Side-chain edits in a minibinder against a Maritimibacter lipocalin

The target is a lipocalin from Maritimibacter, or possibly one domain of it: MKRLFILAFALVLASCASKPAGYRDASVPMQAVVGFQPELAARLWDEVAAIGRQPGGQWLMVLSGGAVLNVTAPGITGQMSPMGPGRLSLNGREVRVLWVDTAYRTLVLAAVDGTFATVLNDGPDLPADRAQVVREILDWNGFDLNQLR

The starting design is a 68-residue minibinder: DLDGDEITPEDKFMYDNLKEIQPELSERFLEYLEEKGLAKGKKQFLKNFKRLLPEHFHEFMKEYRRAQ

Co-folded model of the target and the binder:
Amino acid sequence: MKRLFILAFALVLASCASKPAGYRDASVPMQAVVGFQPELAARLWDEVAAIGRQPGGQWLMVLSGGAVLNVTAPGITGQMSPMGPGRLSLNGREVRVLWVDTAYRTLVLAAVDGTFATVLNDGPDLPADRAQVVREILDWNGFDLNQLR
Amino acid sequence: DLDGDEITPEDKFMYDNLKEIQPELSERFLEYLEEKGLAKGKKQFLKNFKRLLPEHFHEFMKEYRRAQ
């Protein structure tokens, strides 16, 4: 039992250690929107673009106590809990709000470890002006735009 | 436009005032704009700052108006 558990643990660690970690330049500081208000983000979002994951699905965010957002999205079910202004913990991973427009119609969220970024929009069609901003914000924060789907 | 890519005196003035209010962000953003060829003149700098960093632009304009 213990020997078998140790072997399984070692195999998982070896697999993780052999893969590239992410899609961003870790030498670039990652920002967080200081004035992020979780209650304004509590809605159904269309994932209109992404890095490190397949877009085209939806993210449901439901506000609960303590400014926590319960998240349901393709491959993700968990809570986004505040770690500081614009900094959230999602299933043990720090994610940051990189940009949100003043009307909370478009939200850019990204993992600090660089493994994904997502562009969430109120509706399936992202207007061209906000599309340009989100590309520039991802670039400013060190993400590889060639990976944006 | 490589022969005109230096920061203008207006851009430097705006940069210096941003350094007082948000020094780390301002330095990084100006370097980013210089790298992209987008730090040409006060108008272009403010346009990009407003588009990409609207919260920080709002705080800067409040401070800038008080200083006028």
């Amino acid at each position: 039992m213990k020997r078998l558990f140790i072997l399984a643990f070692a195999l998982v660690l070896a697999s993780c250690a052999s893969k590239p970690a992410g899609y961003r330049d870790a030498s670039v500081p990652m920002q967080a929107v200081v004035g992020f208000q979780p209650e304004l983000a509590a809605r159904l979002w269309d994932e209109v673009a992404a890095i490190g994951r397949q877009p085209g699905g939806q993210w449901l965010m439901v506000l609960s106590g303590g400014a926590v957002l319960n998240v349901t999205a393709p491959g993700i079910t968990g809570q986004m809990s505040p770690m500081g202004p614009g900094r959230l913990s999602l299933n043990g991973r720090e994610v940051r709000v990189l940009w949100v427009d003043t009307a909370y119609r478009t939200l850019v969220l990204a993992a600090v470890d660089g493994t994904f970024a997502t562009v969430l929009n109120d509706g399936p069609d992202l207007p061209a002006d906000r599309a340009q901003v989100v590309r520039e914000i991802l670039d400013w924060n060190g993400f590889d735009l060639n990976q944006l789907r | 436009d490589l022969d005109g890519d230096e920061i203008t005196p207006e851009d430097k003035f705006m940069y210096d005032n941003l350094k007082e209010i948000q020094p780390e962000l301002s330095e990084r953003f100006l370097e980013y704009l210089e790298e992209k060829g987008l730090a040409k003149g006060k108008k272009q700098f403010l346009k990009n700052f407003k588009r990409l960093l609207p919260e920080h632009f709002h705080e800067f304009m409040k401070e800038y108006r008080r200083a006028q």

Every structure and every verdict on binding here comes from computation, and none from experiment.

The site includes a target helix bearing V133, E136, I137, D139 and W140, and a target loop containing P29 and G35. At the start, the binder's second helix lays R28, F29 and Y32 against target W140. Binder R28 also meets target P29, while binder Y32 and K36 make polar contacts with target D139. From the binder's third helix, R51 pairs with target E136, and L52 rests on the target helix. Binder E55, in the fourth helix, hydrogen-bonds to the backbone of target G35. All edits are to the binder, and each mutant is made from and compared with the best design so far.

1. What does R51->Y do in the binder's third helix? Result: Predicted affinity is lower. Arginine forms a salt bridge with target E136, which a neutral tyrosine cannot reproduce. Losing that charge pair is a plausible cause, but the mutant cannot be placed reliably on the target, so its contacts are unknown. R51 stays.

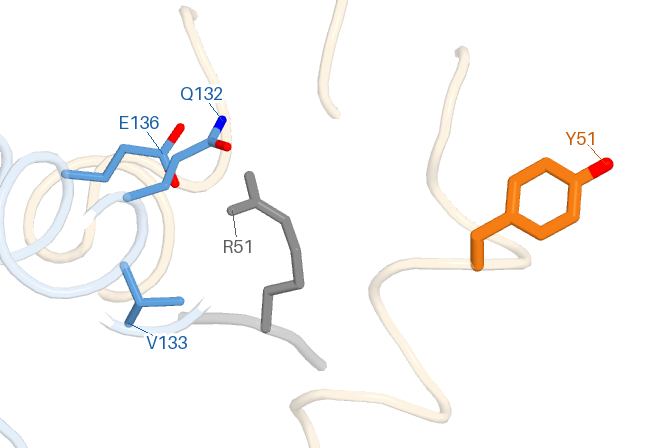
R51->Y laid onto the earlier design's pose, with the old side chain in gray, the new one in orange, and target Q132, V133 and E136 in blue. Only one of the repeated predictions is pictured each time, with dashes for its possible hydrogen bonds; only those that persist from model to model count as bonds in the text.

2. How does L53->F, in the loop after the third helix, affect the design? Result: Predicted binding is greatly improved. Leucine only grazes target Q31 and W140, whereas phenylalanine sits against W140. Elsewhere, binder L25 now meets that tryptophan, binder R51 gains a backbone hydrogen bond to target W99, and binder E55 bonds to the backbone of target V34. The broad aromatic ring probably fills space beside the indole and helps seat the whole binder. F53 is carried forward.

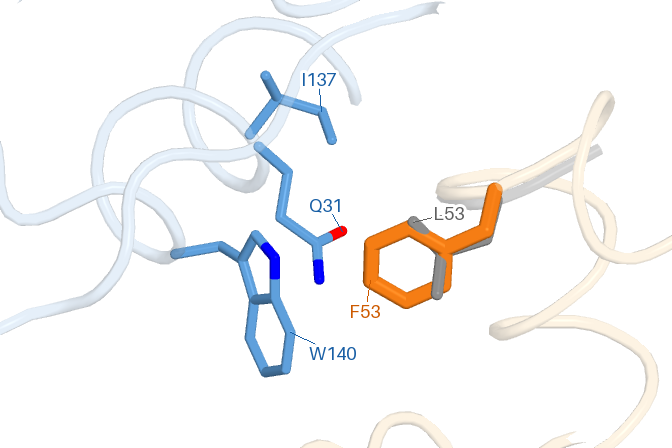
L53->F with target Q31, I137 and W140.

3. What follows from E63->W in the fourth helix? Result: The edit is predicted to be deleterious. Neither glutamate nor tryptophan keeps a lasting contact with the target, so the contacts do not explain the loss. E63 is retained.

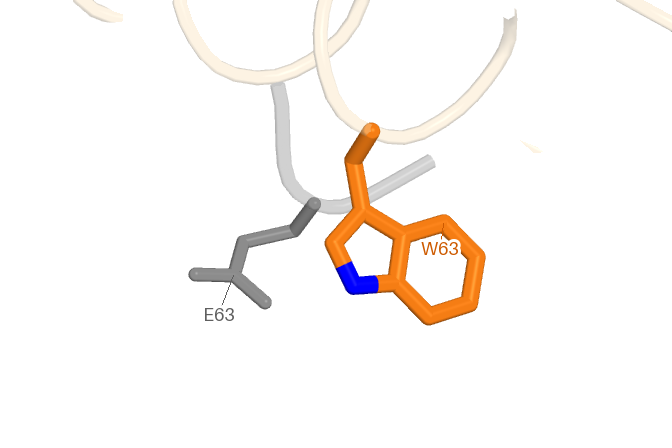
E63->W, with no target residue close enough to be drawn.

4. How does the mutant with R28->V in the second helix fare? Result: It is predicted to bind far worse. Arginine stretches along target P29 and W140, while with valine no dependable pose emerges. A short, branched side chain probably cannot span those rings, and valine is also less suited to a helix. The edit is dropped.

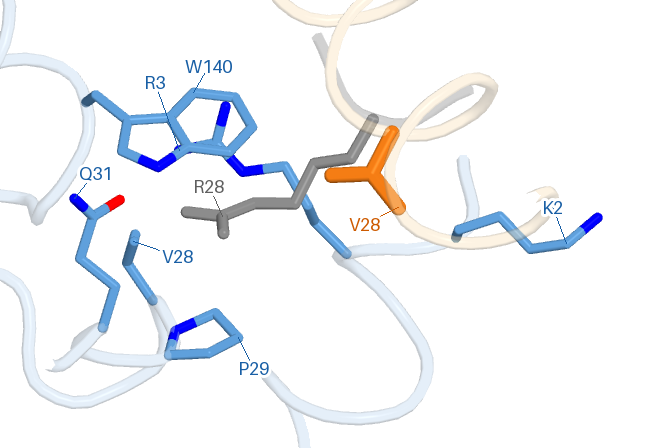
R28->V with target residues including V28, P29, Q31 and W140.

5. What is the effect of L52->Y in the third helix? Result: Predicted affinity is much lower. Leucine nestles among V133, E136 and I137 on the target helix, and the mutant's placement is uncertain. A likely reading is that this largely nonpolar spot cannot accommodate a long, rigid ring tipped with a hydroxyl. L52 is kept.

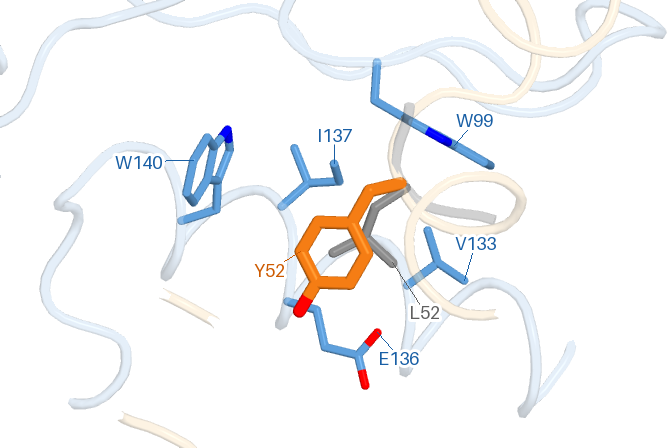
L52->Y with target W99, V133, E136, I137 and W140.

6. What happens with L25->V in the second helix? Result: Predicted binding is sharply reduced. In the best design so far, L25 leans on target W140, but the valine mutant yields no trustworthy pose. Both side chains are hydrophobic, which suggests that leucine's extra reach, or its greater preference for a helix, matters here. Leucine remains.

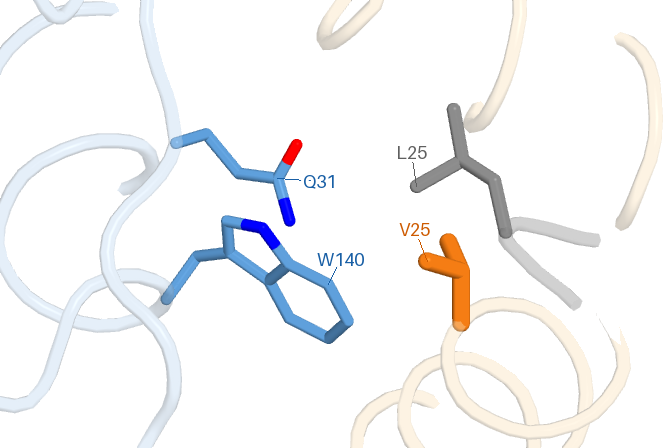
L25->V beside target Q31 and W140.

7. How does the design respond to E55->L in the fourth helix? Result: Predicted affinity is higher. Glutamate touches target V33 and V34 and hydrogen-bonds to the target backbone at V34 and G35. Leucine gives up those bonds but lies against target V33, V34, G35, V100 and T102. Binder P54 also gains contact with target W99, and binder H56 with target V34. This valine-rich patch seems to prefer an uncharged side chain to a carboxylate, which is costly to take out of water. L55 joins F53 in the best design so far.

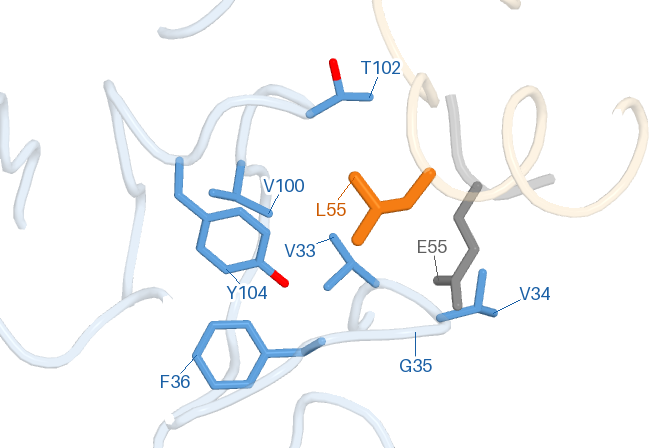
E55->L with target residues including V33, V34, G35, V100 and T102.

8. What comes of Y32->W in the second helix? Result: The edit is predicted to be roughly neutral. Tyrosine hydrogen-bonds to target D139 and the backbone of target E136, and rests against target W140. The mutant adopts a different pose, in which tryptophan has no persistent target contact. The tie therefore compares two arrangements and does not show that tryptophan can do tyrosine's job. Y32 stays.

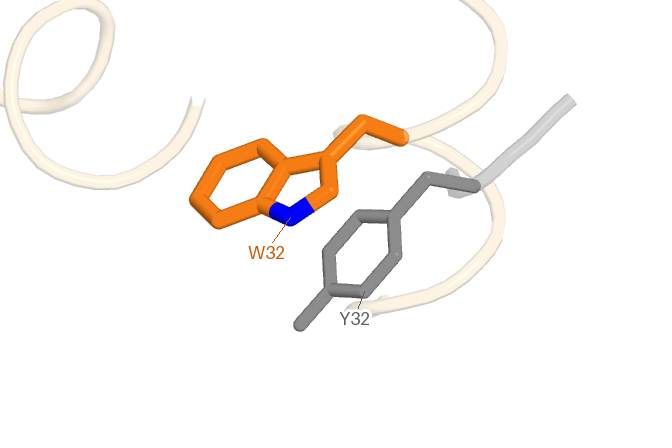
Y32->W, with the old binder laid onto the new pose and no target residue near enough to draw.

9. How does L52->Q in the third helix compare with the best design so far? Result: The mutant is predicted to bind much worse. Leucine's contacts with target V133, E136 and I137 give way to a faint brush of glutamine against target W99. The pose shifts, binder L25 leaves target W140, and binder L55 loses target V34 and G35. A polar amide appears to be a poor substitute at this hydrophobic anchor, with effects that spread across the interface. The edit is discarded.

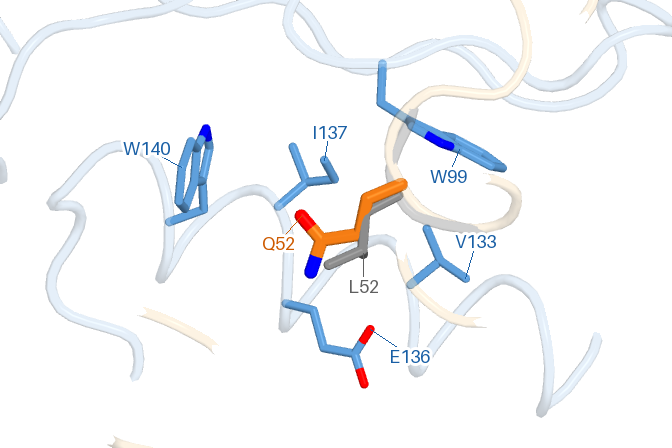
L52->Q with target W99, V133, E136, I137 and W140.

10. What does R28->Y do in the second helix? Result: It is predicted to be strongly deleterious. In the best design so far, arginine both lies along target P29 and W140 and hydrogen-bonds to their backbones. The tyrosine mutant has no reliable pose. As with valine, the likely problem is the loss of a long, flexible chain whose tip can donate hydrogen bonds in several directions. R28 is retained.

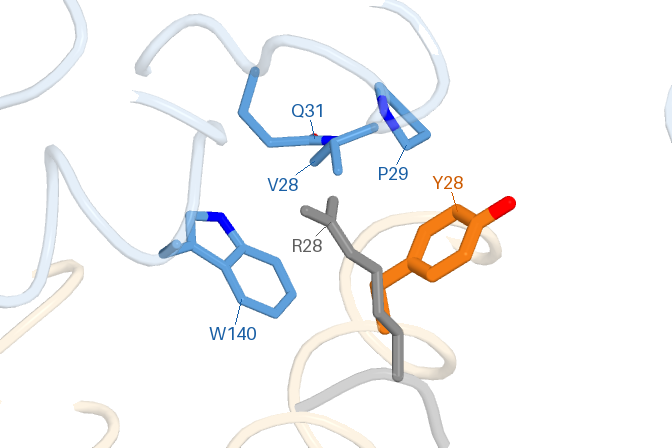
R28->Y with target V28, P29, Q31 and W140.

11. What about R28->I at the same position? Result: Predicted affinity is far lower. Isoleucine offers nonpolar surface, but its side chain cannot make arginine's hydrogen bonds to target P29 and W140, and the mutant cannot be positioned with confidence. Valine, tyrosine and isoleucine together suggest that the position needs both reach and a suitable polar tip. Arginine stays.

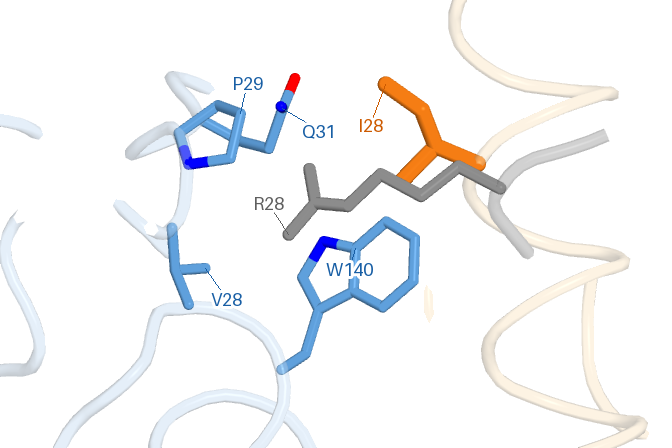
R28->I with target V28, P29, Q31 and W140.

12. What is the effect of L55->H in the fourth helix? Result: Predicted binding is essentially unchanged. Histidine keeps leucine's contacts with target V33, V34 and V100 and adds a hydrogen bond to the V100 backbone. It no longer lies against target G35 or T102, and binder P54 loses target W99. Gains and losses may cancel, implying that the patch accepts more than one kind of largely uncharged side chain. L55 is kept.

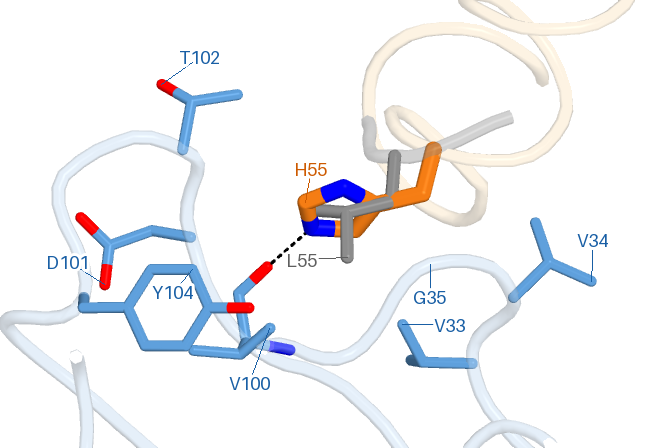
L55->H with target residues including V33, V34, G35, V100 and T102.

13. What follows from E34->K in the binder's second helix? Result: The edit is predicted to be beneficial. Neither glutamate nor lysine holds a lasting contact with the target, and binder L55 even loses touch with target T102, so the contacts do not account for the gain. Reversing the charge could act through longer-range electrostatics or the binder's own fold, but that is conjecture. K34 is carried forward with F53 and L55.

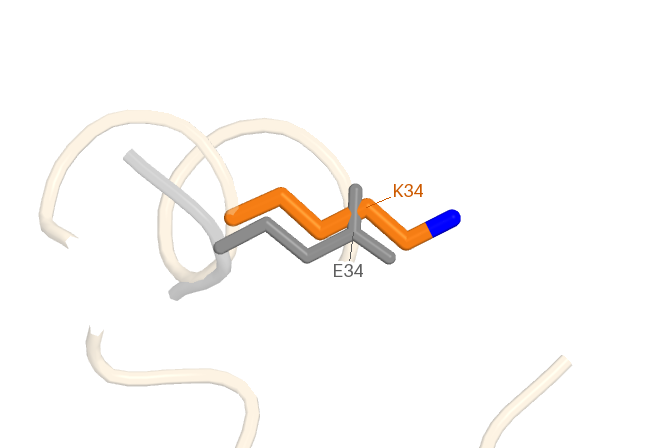
E34->K, with no target residue close enough to be drawn.

14. How does Y32->W fare now that the binder carries K34? Result: Predicted binding is reduced. Tyrosine hydrogen-bonds to target D139 and sits against target W140. The mutant again takes another pose, with its new tryptophan making no steady contact. The larger ring, which lacks a hydroxyl, seems unable to take tyrosine's place, and this time the alternative arrangement falls short. Y32 remains.

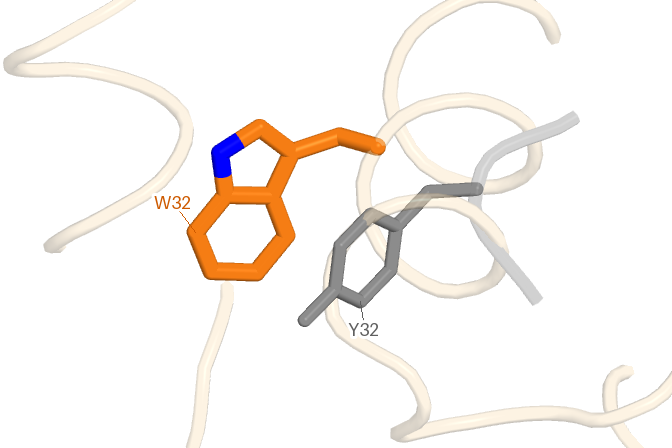
Y32->W in the K34 design, with the old binder laid onto the new pose and no target residue near enough to draw.

15. What happens with L52->V in the third helix? Result: Predicted affinity is much lower. Leucine's packing against target V133, E136 and I137 disappears, and valine shows only a backbone hydrogen bond to target W99. Valine is nonpolar but probably too short. Taken with tyrosine and glutamine, it suggests that this spot selects for leucine's size and shape as well as its hydrophobicity. The edit is dropped.

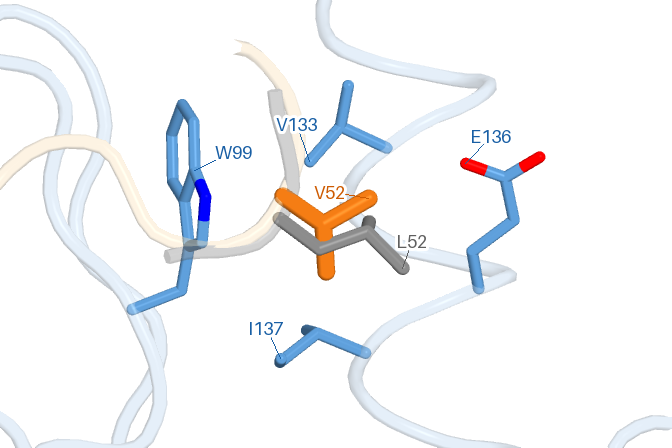
L52->V with target W99, V133, E136 and I137.

16. What does Q22->Y do in the loop before the second helix? Result: The mutant is predicted to bind better. Glutamine has no stable target contact, while tyrosine just brushes target V34. The ring may cover a little nonpolar surface at the rim of the site, though so light a touch explains the gain only weakly. Y22 becomes part of the best design so far.

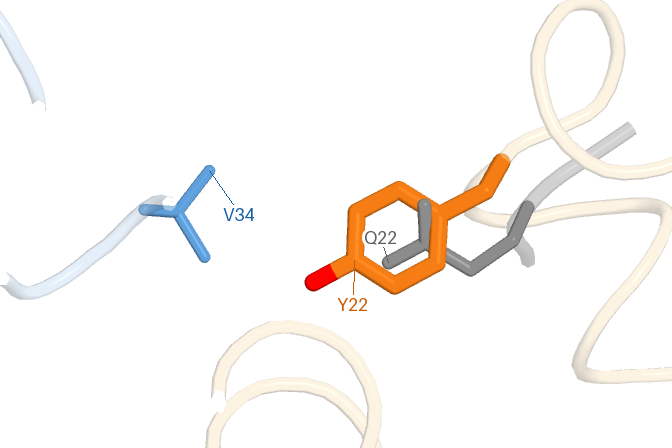
Q22->Y beside target V34.

17. How does Y32->W fare with both Y22 and K34 in the binder? Result: The edit is predicted to be highly deleterious. The hydrogen bond to target D139 and the contact with target W140 are lost, the pose changes, and tryptophan finds no consistent partner. One edit has thus given a tie, a loss and a large loss in successive designs, perhaps because leaving the original pose costs more as that pose improves. Y32 is kept.

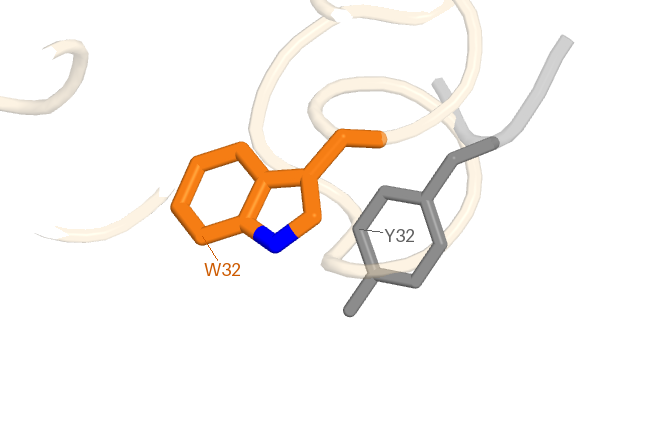
Y32->W in the Y22 design, with the old binder laid onto the new pose and no target residue near enough to draw.

18. What comes of F29->K in the second helix? Result: Predicted binding is greatly reduced. Lysine still lies against target W140, as phenylalanine does. Binder R28 gains contact with target Q31, and binder L52 a backbone hydrogen bond to target W99, but binder Y32 loses its bond to target D139 and binder H56 parts from target V33. A flexible, charged chain probably supports the cluster around the target's tryptophan less well than an aromatic ring, even while touching the same residue. F29 stays.

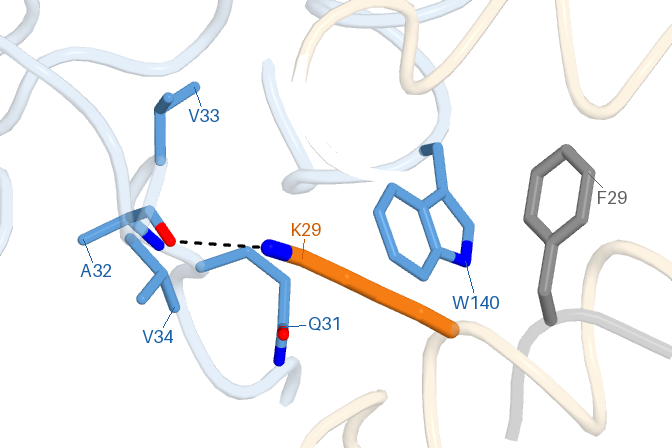
F29->K, with the old binder laid onto the new pose, beside target Q31, A32, V33, V34 and W140.

The best design overall carries Q22->Y, E34->K, L53->F and E55->L. Its interface is modelled with confidence, and it is predicted to bind far better than the starting design.

Its sequence is: DLDGDEITPEDKFMYDNLKEIYPELSERFLEYLKEKGLAKGKKQFLKNFKRLFPLHFHEFMKEYRRAQ

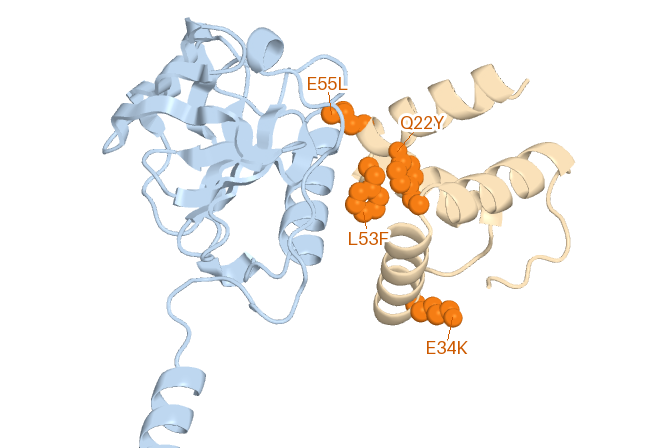
The whole final complex, with the target in pale blue, the binder in pale orange, and the side chains that differ from the start as orange spheres.

The predictions favor a binder that surrounds target W140 with well-fitted side chains: leucine at 25, phenylalanine at 29 and 53, arginine at 28 and tyrosine at 32. The last two also supply hydrogen bonds, R28 to the target backbone at P29 and W140, and Y32 to target D139. On the target helix, the predictions favor leucine at binder position 52 against V133 and E136, and arginine at binder position 51 paired with E136. Binder K36 likewise pairs with target D139, although no edit tests it.

At the patch formed by target V33, V34 and V100, they favor a largely uncharged side chain at binder position 55, with leucine and histidine about equal. Away from the core of the interface, binder Y22 and K34 are predicted to help, and E63 is preferred to tryptophan, for reasons the contacts leave unclear.

The predictions argue against shortening binder L25 or L52 to valine, putting a bulky or polar residue at 52, replacing R28 with a branched or aromatic side chain, or using lysine at 29, tryptophan at 32 or tyrosine at 51. In these models, the target wants hydrophobic side chains of closely matched length and shape, with polar partners kept for its acidic residues and exposed backbone.